Substitutions in a nanobody against SPCC1442.07c

The target was the ubiquitin and WLM domain-containing metalloprotease SPCC1442.07c from Schizosaccharomyces pombe.

Target sequence: GSIYTFNELVVLDYPHKDRALRYLERLRDDTGIKKIMDSHRWTVPLLSEMDPAEHTRHDSKTLGLNHNQGAHIELRLRTDRYDGFRDYKTVKSTLIHQLTHNVHGEHDSSFWELFRQLTKEADAADLL

Starting nanobody, numbered sequentially along the chain: DVQLVESGGGSVQAGGSLRLSCAASGRSPSHVMDAWFRQAPGKEREFVVAIFSTSKNISYADSVKGRFTISVDNAKDTVYLQMNSLKPEDTAVYYCAAIELDKGRRKLKEYWGLGTQVTVSS

Structure prediction before any mutation:
């Protein structure tokens, strides 16, 4: 394996936590994610499940967080009922969004340009 | 609650060494990670190194790899950062951080020390 990966995976003590761990493992081992991390030489020390009970608002939810420029990335894996899981393609897109924050802190034009490029790189790798 | 107290900071000439300590109290069996971060004036706080409690994996930032070493003394609940071959670019406030899995709240909690100054002069 590549050294450009997620070093540690952590899930929370909610129902079906073995599925949550496998979800993070699927993301870590995803061909597209591996390709973009290799290409950009990114290492993320900690990838973890976001507490499904937190970071919600009346009309929106935070789907991911990037702490300290990629030292720790959190992902919302679960639905509002906590025993179901969100669509893989959506969570993978969220992870790419959080990886973009390794380079750009603000959602300016440079951020969105990189996000689109990373999405294209990951999609291209999946076809191979 | 976890409390973290750093010590060992100071001034040193380039090429020198320092050893930082982080004394922890209030840790639980669900401890996840110990880490060091640093922040230079006018810059964002940056990751230096982490060690994970269960796996014992260590993740170093590229800028310090080969020069800095993290270690843990479990008997004393103390985390160390040995800093060798110091450069003026290493000048910063160094923060000890810990992540605990809060079983009662089903979430990860971050704890931070107040920091210790390291100054490296040329």
């Amino acid at each position: 394996g590549s050294i450009y990966t997620f070093n540690e995976l952590v899930v929370l003590d909610y129902p079906h936590k073995d599925r949550a761990l496998r979800y993070l493992e699927r993301l870590r081992d995803d061909t597209g994610i591996k390709k973009i991390m290799d290409s950009h030489r990114w290492t993320v020390p900690l990838l973890s499940e976001m507490d499904p009970a937190e970071h919600t608002r009346h009309d929106s939810k935070t789907l991911g967080l990037n702490h300290n420029q990629g030292a720790h990335i959190e992902l919302r894996l679960r639905t509002d009922r906590y025993d179901g899981f969100r669509d893989y393609k959506t969570v993978k897109s969220t992870l790419i969004h959080q990886l973009t924050h390794n380079v750009h802190g603000e959602h300016d034009s440079s951020f969105w340009e990189l996000f689109r490029q990373l999405t294209k790189e990951a999609d291209a790798a999946d076809l191979l | 609650d976890v409390q973290l107290v750093e010590s060992g900071g100071g001034s040193v000439q380039a090429g020198g060494s320092l050893r930082l300590s982080c004394a922890a109290s209030g840790r639980s069996p669900s401890h996840v990670m110990d880490a060091w971060f640093r922040q230079a004036p006018g810059k964002e706080r940056e990751f230096v190194v982490a060690i994970f409690s269960t796996s014992k994996n260590i993740s170093y930032a590229d800028s310090v790899k080969g020069r800095f070493t993290i270690s843990v003394d479990n008997a004393k609940d103390t985390v160390y950062l040995q800093m060798n071959s110091l450069k003026p670019e290493d000048t910063a406030v160094y923060y000890c951080a810990a992540i605990e899995l809060d079983k009662g709240r089903r979430k990860l909690k971050e704890y931070w020390g107040l920091g210790t100054q390291v100054t490296v002069s040329s």

All the structures and binding effects described here were predicted by computation, and none was measured.

The first step was the CDR2 mutant S59D, and its predicted binding was diminished. Like serine, Asp59 hydrogen-bonded to the target's Asn7 and lay against Pro45, although the binder's Phe47 lost touch with target Ala71. Placing a charge in the interface may have been costly, but the local contacts showed no clear cause. The starting design remained the incumbent, the best so far.

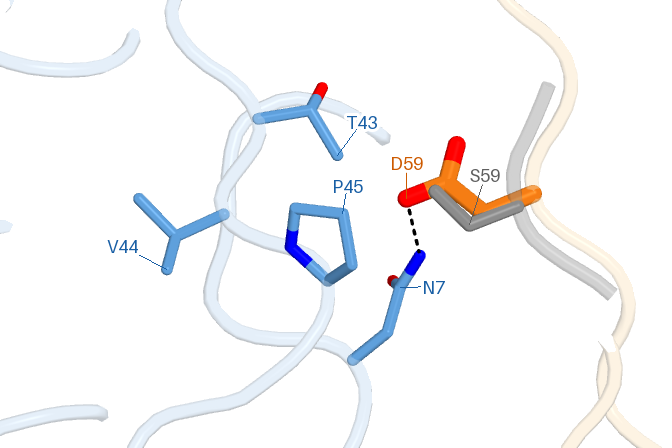
S59D beside target Asn7, Thr43, Val44 and Pro45, with the old side chain gray, the new one orange and target residues blue. These views use one predicted model apiece and draw its polar contacts as dashes; some don't hold up in repeat predictions, and the text doesn't count them.

Next came F52I/T54R in CDR2. Put simply, it was predicted to make the binder stick more tightly. Ile52 kept phenylalanine's contacts with target Glu8 and Pro45 but gave up Leu46. Where Thr54 had lacked a stable partner, Arg54 formed a salt bridge with Glu8. The binder's Val32, Ala50 and Asn57 settled against the target, while its Arg45 and Ser55 lost hydrogen bonds. Charge pairing and a closer fit could each have helped, so neither substitution earned sole credit. This design became the incumbent.

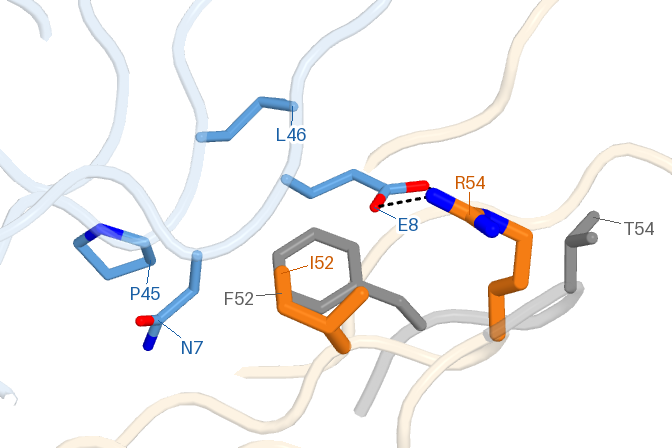
F52I/T54R with target Asn7, Glu8, Pro45 and Leu46.

For predicted binding, I52F/S55Y was very harmful. The restored Phe52 reached target Asn7 as well as Glu8 and Pro45, while position 55 went from grazing Asn7 to grazing Glu8. The binder's Val32, Ala50 and Asn57 lost their new packing. Aromatic bulk may have held these surfaces apart, though either ring could have been responsible.

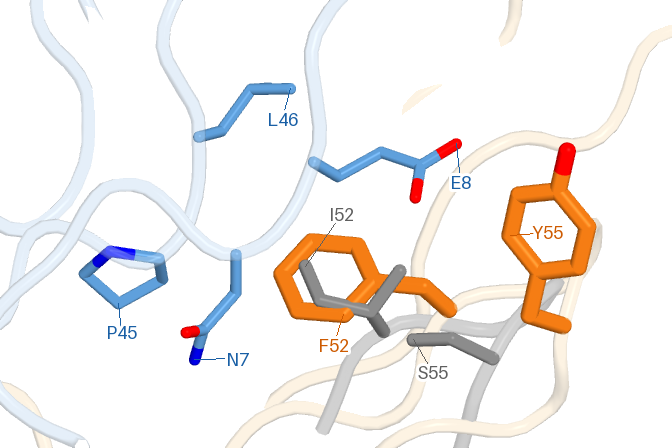
I52F/S55Y with target Asn7, Glu8, Pro45 and Leu46.

When V32I/K56L was assessed, it was predicted to bind about as strongly as the incumbent. In CDR1, Ile32 added target Val10 to valine's contact with Leu46, while position 56 in CDR2 stayed disengaged. Target Arg41 gained a salt bridge with the binder's Asp62 but also had the like-charged Lys65 nearby. With no net benefit, the pair was not carried forward.

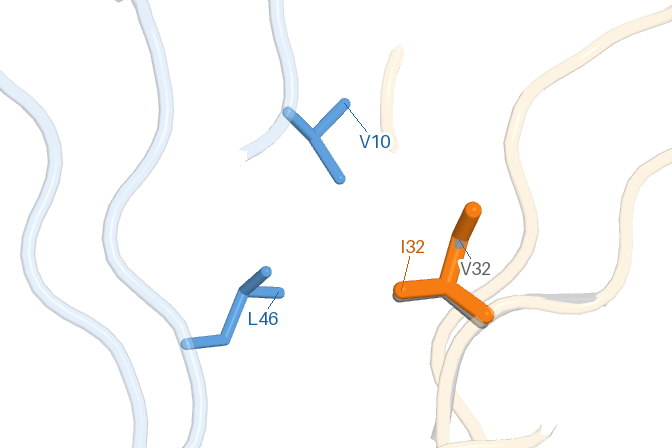
V32I with target Val10 and Leu46.

A50S made computed binding essentially no different. Both alanine and serine at this CDR2 position rested on target Pro45, suggesting room for a hydroxyl but no reward for it. Ala50 stayed.

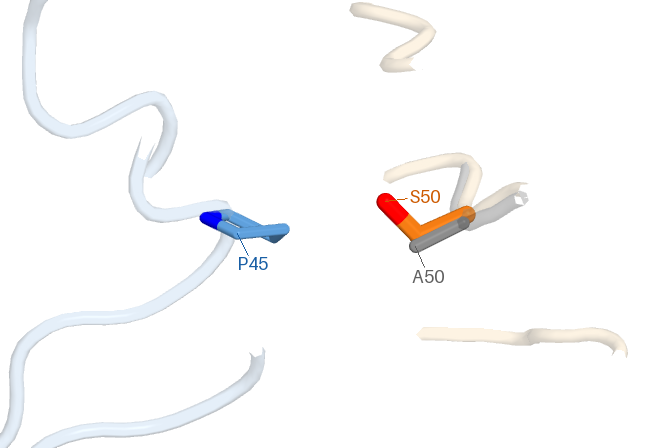
A50S with target Pro45.

In the mutant A50S/R106H, predicted binding was reduced. Ser50 again lay on target Pro45. In CDR3, Arg106 had hydrogen-bonded to the backbone of target Asp13 and leaned on Asp13 and Tyr14, whereas histidine retained only Tyr14. Since A50S alone had been neutral, R106H was the likely cause, perhaps because the shorter, mostly uncharged ring could not replace that backbone bond.

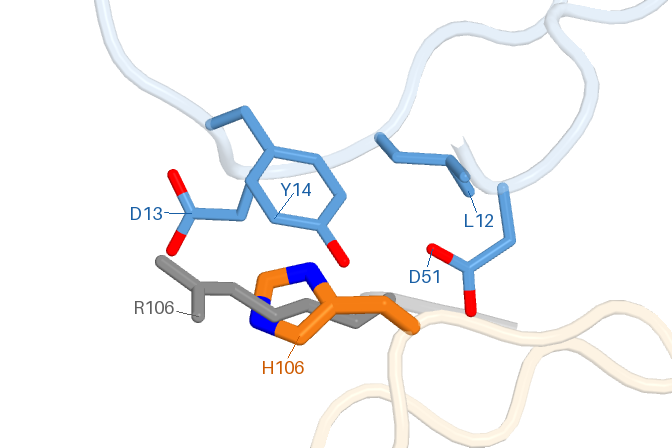
R106H with target Leu12, Asp13, Tyr14 and Asp51.

In plain terms, I52D was expected to make the binder stick far less tightly. Isoleucine had fitted against target Glu8 and Pro45; aspartate lost Pro45 and set a negative charge beside Glu8. The pose shifted, breaking the salt bridges from binder Arg54 to Glu8 and from binder Lys107 to target Glu54, and the hydrogen bond from binder Glu110 to target Asn68. Local repulsion seemed to have unsettled distant contacts.

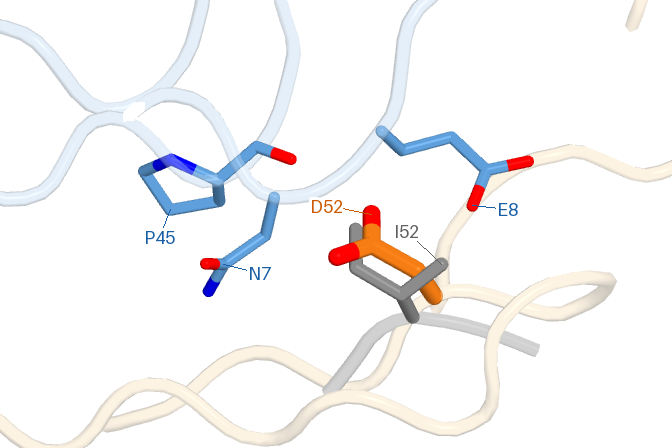
I52D with target Asn7, Glu8 and Pro45.

For modelled binding, I58V/R106K was inconsequential, and the incumbent stood. Position 58 in CDR2 only brushed target Asn7 with either side chain. Lys106 reproduced arginine's hydrogen bond to the backbone of target Asp13 and its packing with Asp13 and Tyr14. Another long, positive hydrogen-bond donor could apparently do the same job.

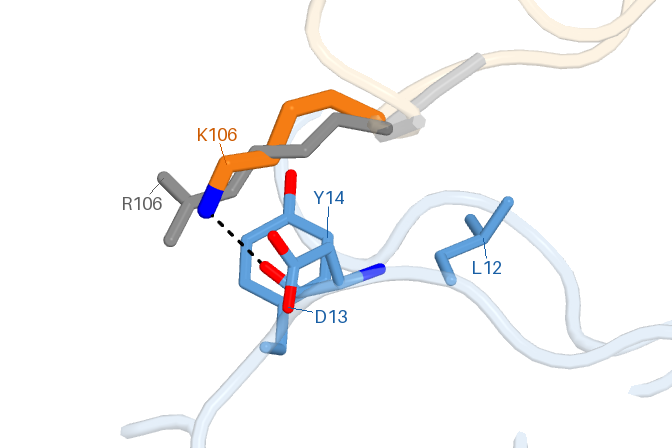
R106K with target Leu12, Asp13 and Tyr14.

The following step assessed R105P, which was predicted to bind less strongly than the incumbent. Arg105 in CDR3 had made a main-chain hydrogen bond with the main chain of target Asp13. Proline lost it and merely skimmed target Asp51. Proline has no amide hydrogen and restricts the backbone, and either property could have disturbed the pairing.

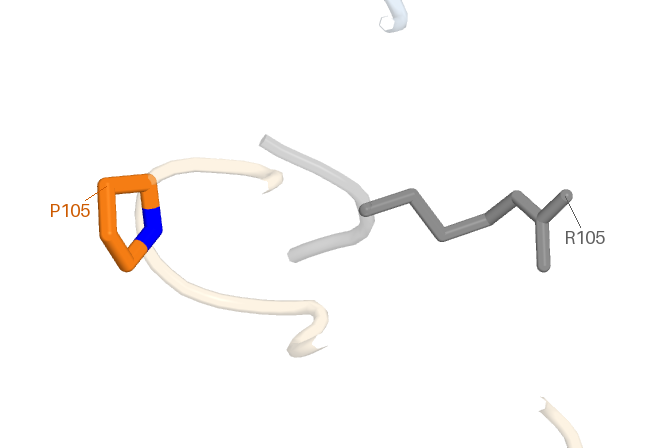
R105P, with the old binder laid onto the new pose and no target residue close enough to draw.

V32Y/R106I made predicted binding much weaker. Tyr32 lost valine's contact with target Leu46, and Ile106 left target Asp13 and Tyr14 for a faint touch on Asp51. The binder's Met33 picked up some packing, but its Ile99 parted from target His72 and its Arg105 lost the main-chain bond. Tyrosine may have been too large, and an isoleucine side chain cannot donate a hydrogen bond; their effects could not be separated.

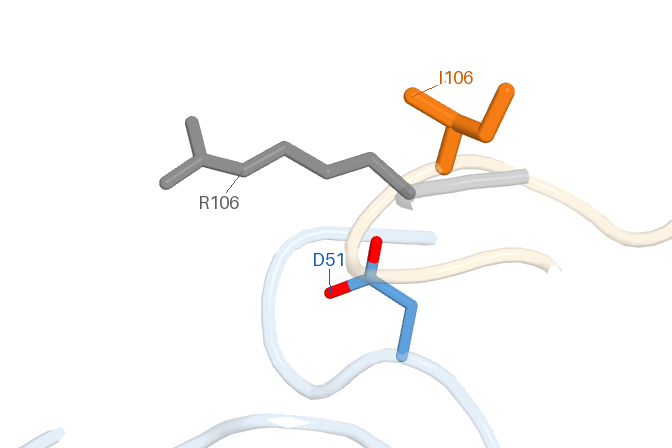
R106I with target Asp51, the old binder laid onto the new pose.

With the CDR2 mutant N57K, predicted binding was enhanced. Lysine lay against target Asn7, as asparagine had, and the binder's Ile52 now reached Asn7 too. A positive charge in the neighborhood of target Glu8 might have helped, but no new salt bridge appeared, and the contacts explained little of the gain. N57K joined F52I/T54R in the incumbent.

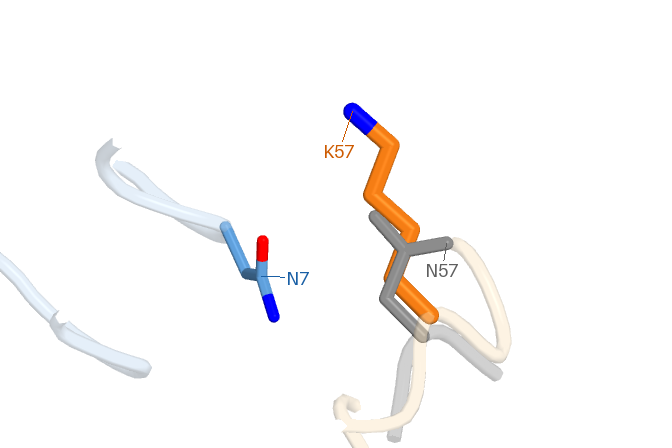
N57K with target Asn7.

Put simply, A50K was predicted to loosen the binder's grip greatly. Alanine had sat against target Pro45, but with lysine the complex could not be placed reliably, so no new contacts could be trusted. Presumably a long, charged side chain did not fit where alanine and serine had.

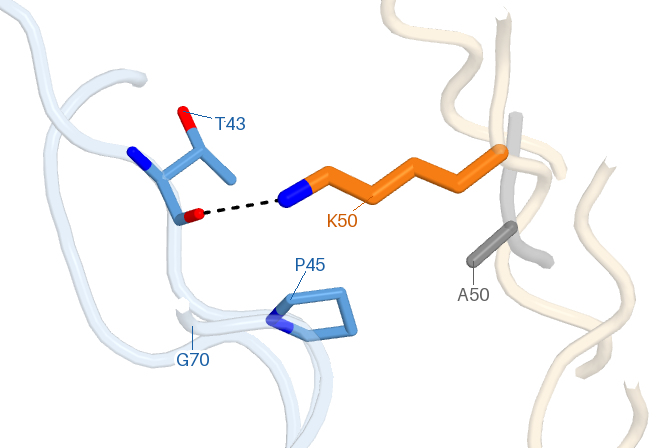
A50K with target Thr43, Pro45 and Gly70.

For computed binding, L108Y in CDR3 was harmful. Leucine had touched target Val10. Tyrosine kept that contact, added Leu12, Ser48, His72 and Glu74, and hydrogen-bonded to the backbone of Glu49. However, the binder's Phe37 and Ile52 lost target Ala71 and Asn7 respectively, and its Arg105 lost the bond to Asp13. The larger ring seemed to have gained its contacts at the expense of the wider fit.

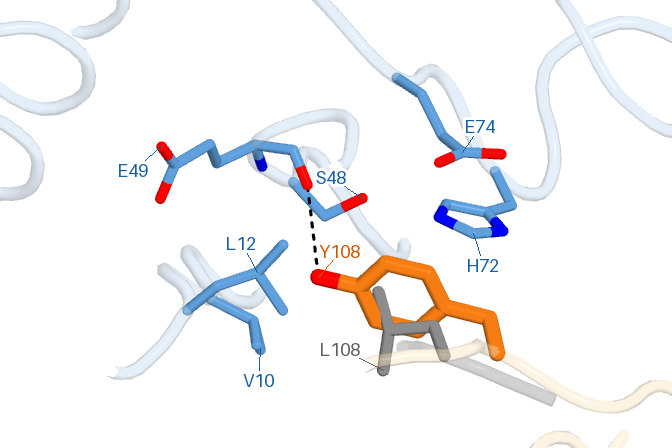
L108Y with target Val10, Leu12, Ser48, Glu49, His72 and Glu74.

The I52V/S59T variant was modelled as binding about as strongly as the incumbent. Val52 kept isoleucine's contacts with target Asn7, Glu8 and Pro45. Ser59 had by now only grazed target Asn7 and Thr43, whereas threonine hydrogen-bonded to the former and pressed on the latter. Meanwhile, the binder's Arg54 exchanged its Glu8 salt bridge for a backbone hydrogen bond. Gains and losses may have cancelled, and neither substitution was kept.

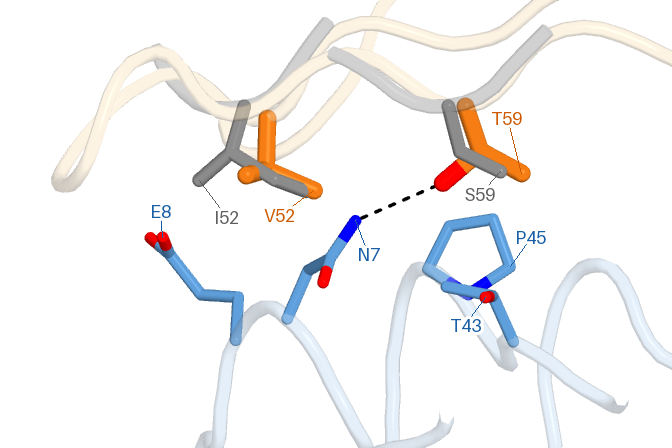
I52V/S59T with target Asn7, Glu8, Thr43 and Pro45.

R105V/R106F made expected binding far weaker. Val105 had no lasting contact, and although Phe106 still lay against target Asp13 and Tyr14, the arginines' hydrogen bonds to the Asp13 backbone were gone. Neither substitution was tested alone, but packing by itself appeared insufficient here.

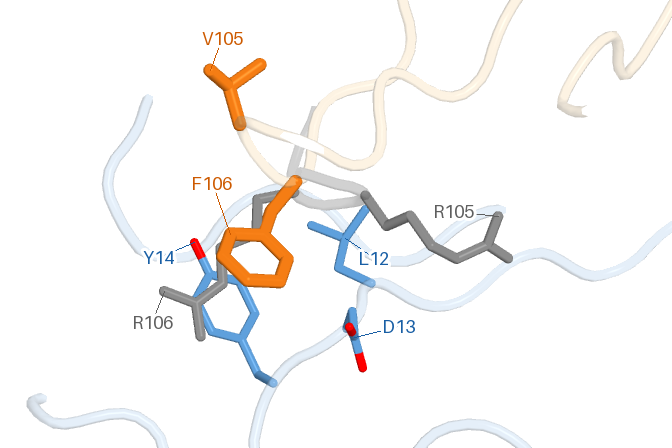
R105V/R106F with target Leu12, Asp13 and Tyr14.

In the mutant S59L, predicted binding was diminished. Leucine replaced serine's light touches with packing against target Asn7, Thr43 and Pro45, while the binder's Ile52 lost Asn7. Together with the aspartate and threonine results, this suggested that the partly polar site suited a small, uncharged side chain.

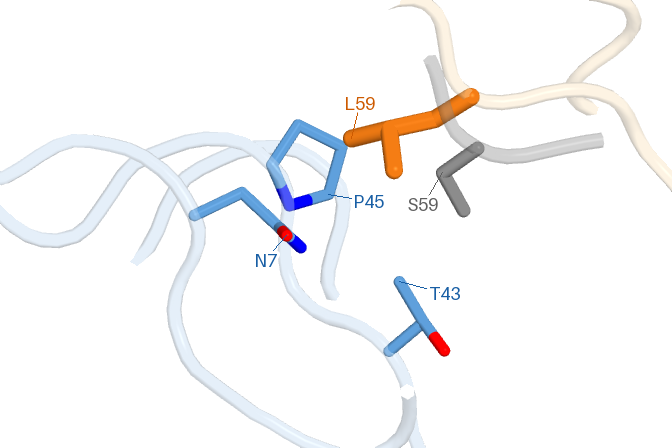
S59L with target Asn7, Thr43 and Pro45.

For predicted binding, G104D in CDR3 was of little consequence. Glycine and aspartate alike only brushed target Asp13, so the added charge probably lay too far out to matter. Gly104 stayed.

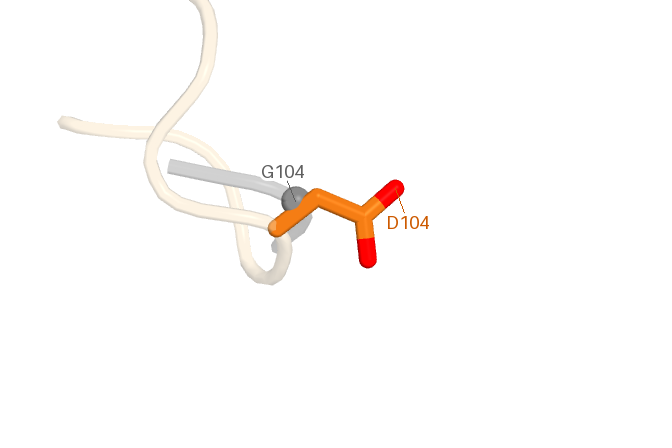
G104D, with no target residue close enough to draw.

When R105P/E110N was assessed, it was predicted to bind less strongly than the incumbent. Proline again removed the main-chain bond to target Asp13, and Asn110, also in CDR3, lost glutamate's hydrogen bond to target Asn68. Because R105P had been unfavorable by itself, the contribution of E110N remained uncertain.

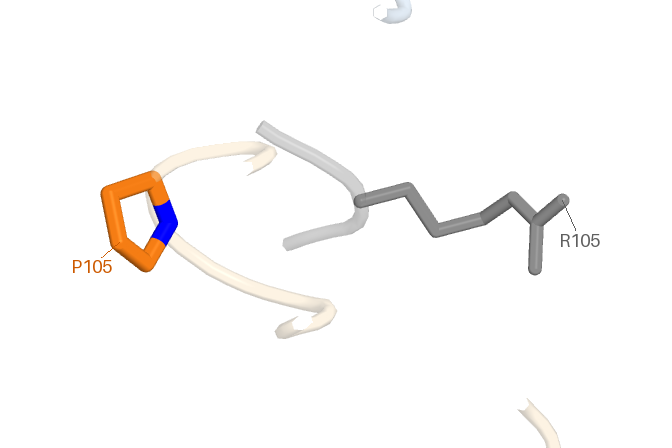
R105P, with the old binder overlaid on the new pose and no target residue near enough to show.

The best design overall was F52I/T54R/N57K, which had a confidently modelled interface and was predicted to bind far better than the start.

Final sequence: DVQLVESGGGSVQAGGSLRLSCAASGRSPSHVMDAWFRQAPGKEREFVVAIISRSKKISYADSVKGRFTISVDNAKDTVYLQMNSLKPEDTAVYYCAAIELDKGRRKLKEYWGLGTQVTVSS

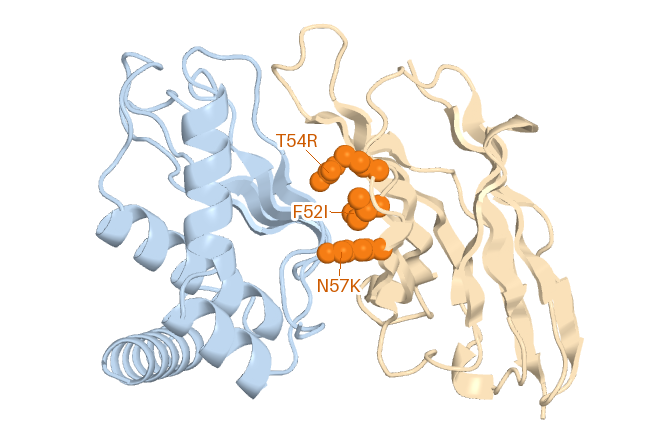
The whole final complex, with the target pale blue, the binder pale orange and the F52I/T54R/N57K side chains as orange spheres.

So what did this target want? In CDR2, the predictions favored an aliphatic side chain at 52 against target Asn7, Glu8 and Pro45, together with Arg54 paired to Glu8 and Lys57 beside Asn7. They favored a small residue at binder position 50 and a small, neutral, polar one at 59.

In CDR3, they favored holding the backbone of target Asp13 through the main chain at 105 and a long, positive side chain at 106, and they preferred leucine to tyrosine at 108, against target Val10. The final model also paired binder Lys107 with target Glu54 and binder Glu110 with target Asn68, and set binder Val32 and Ile99 on target Leu46. The framework's Phe37, Glu44, Phe47 and Trp112 met the target around Pro45, Asn68, Gln69 and Ala71, though they were never varied.

The predictions argued against an acid at binder position 52 or 59, lysine at 50, leucine at 59, proline at 105, aromatic rings together at 52 and 55, and replacements at 106 that gave up the backbone hydrogen bond. Above all, they favored preserving the fit of the whole interface over adding contacts with a larger side chain.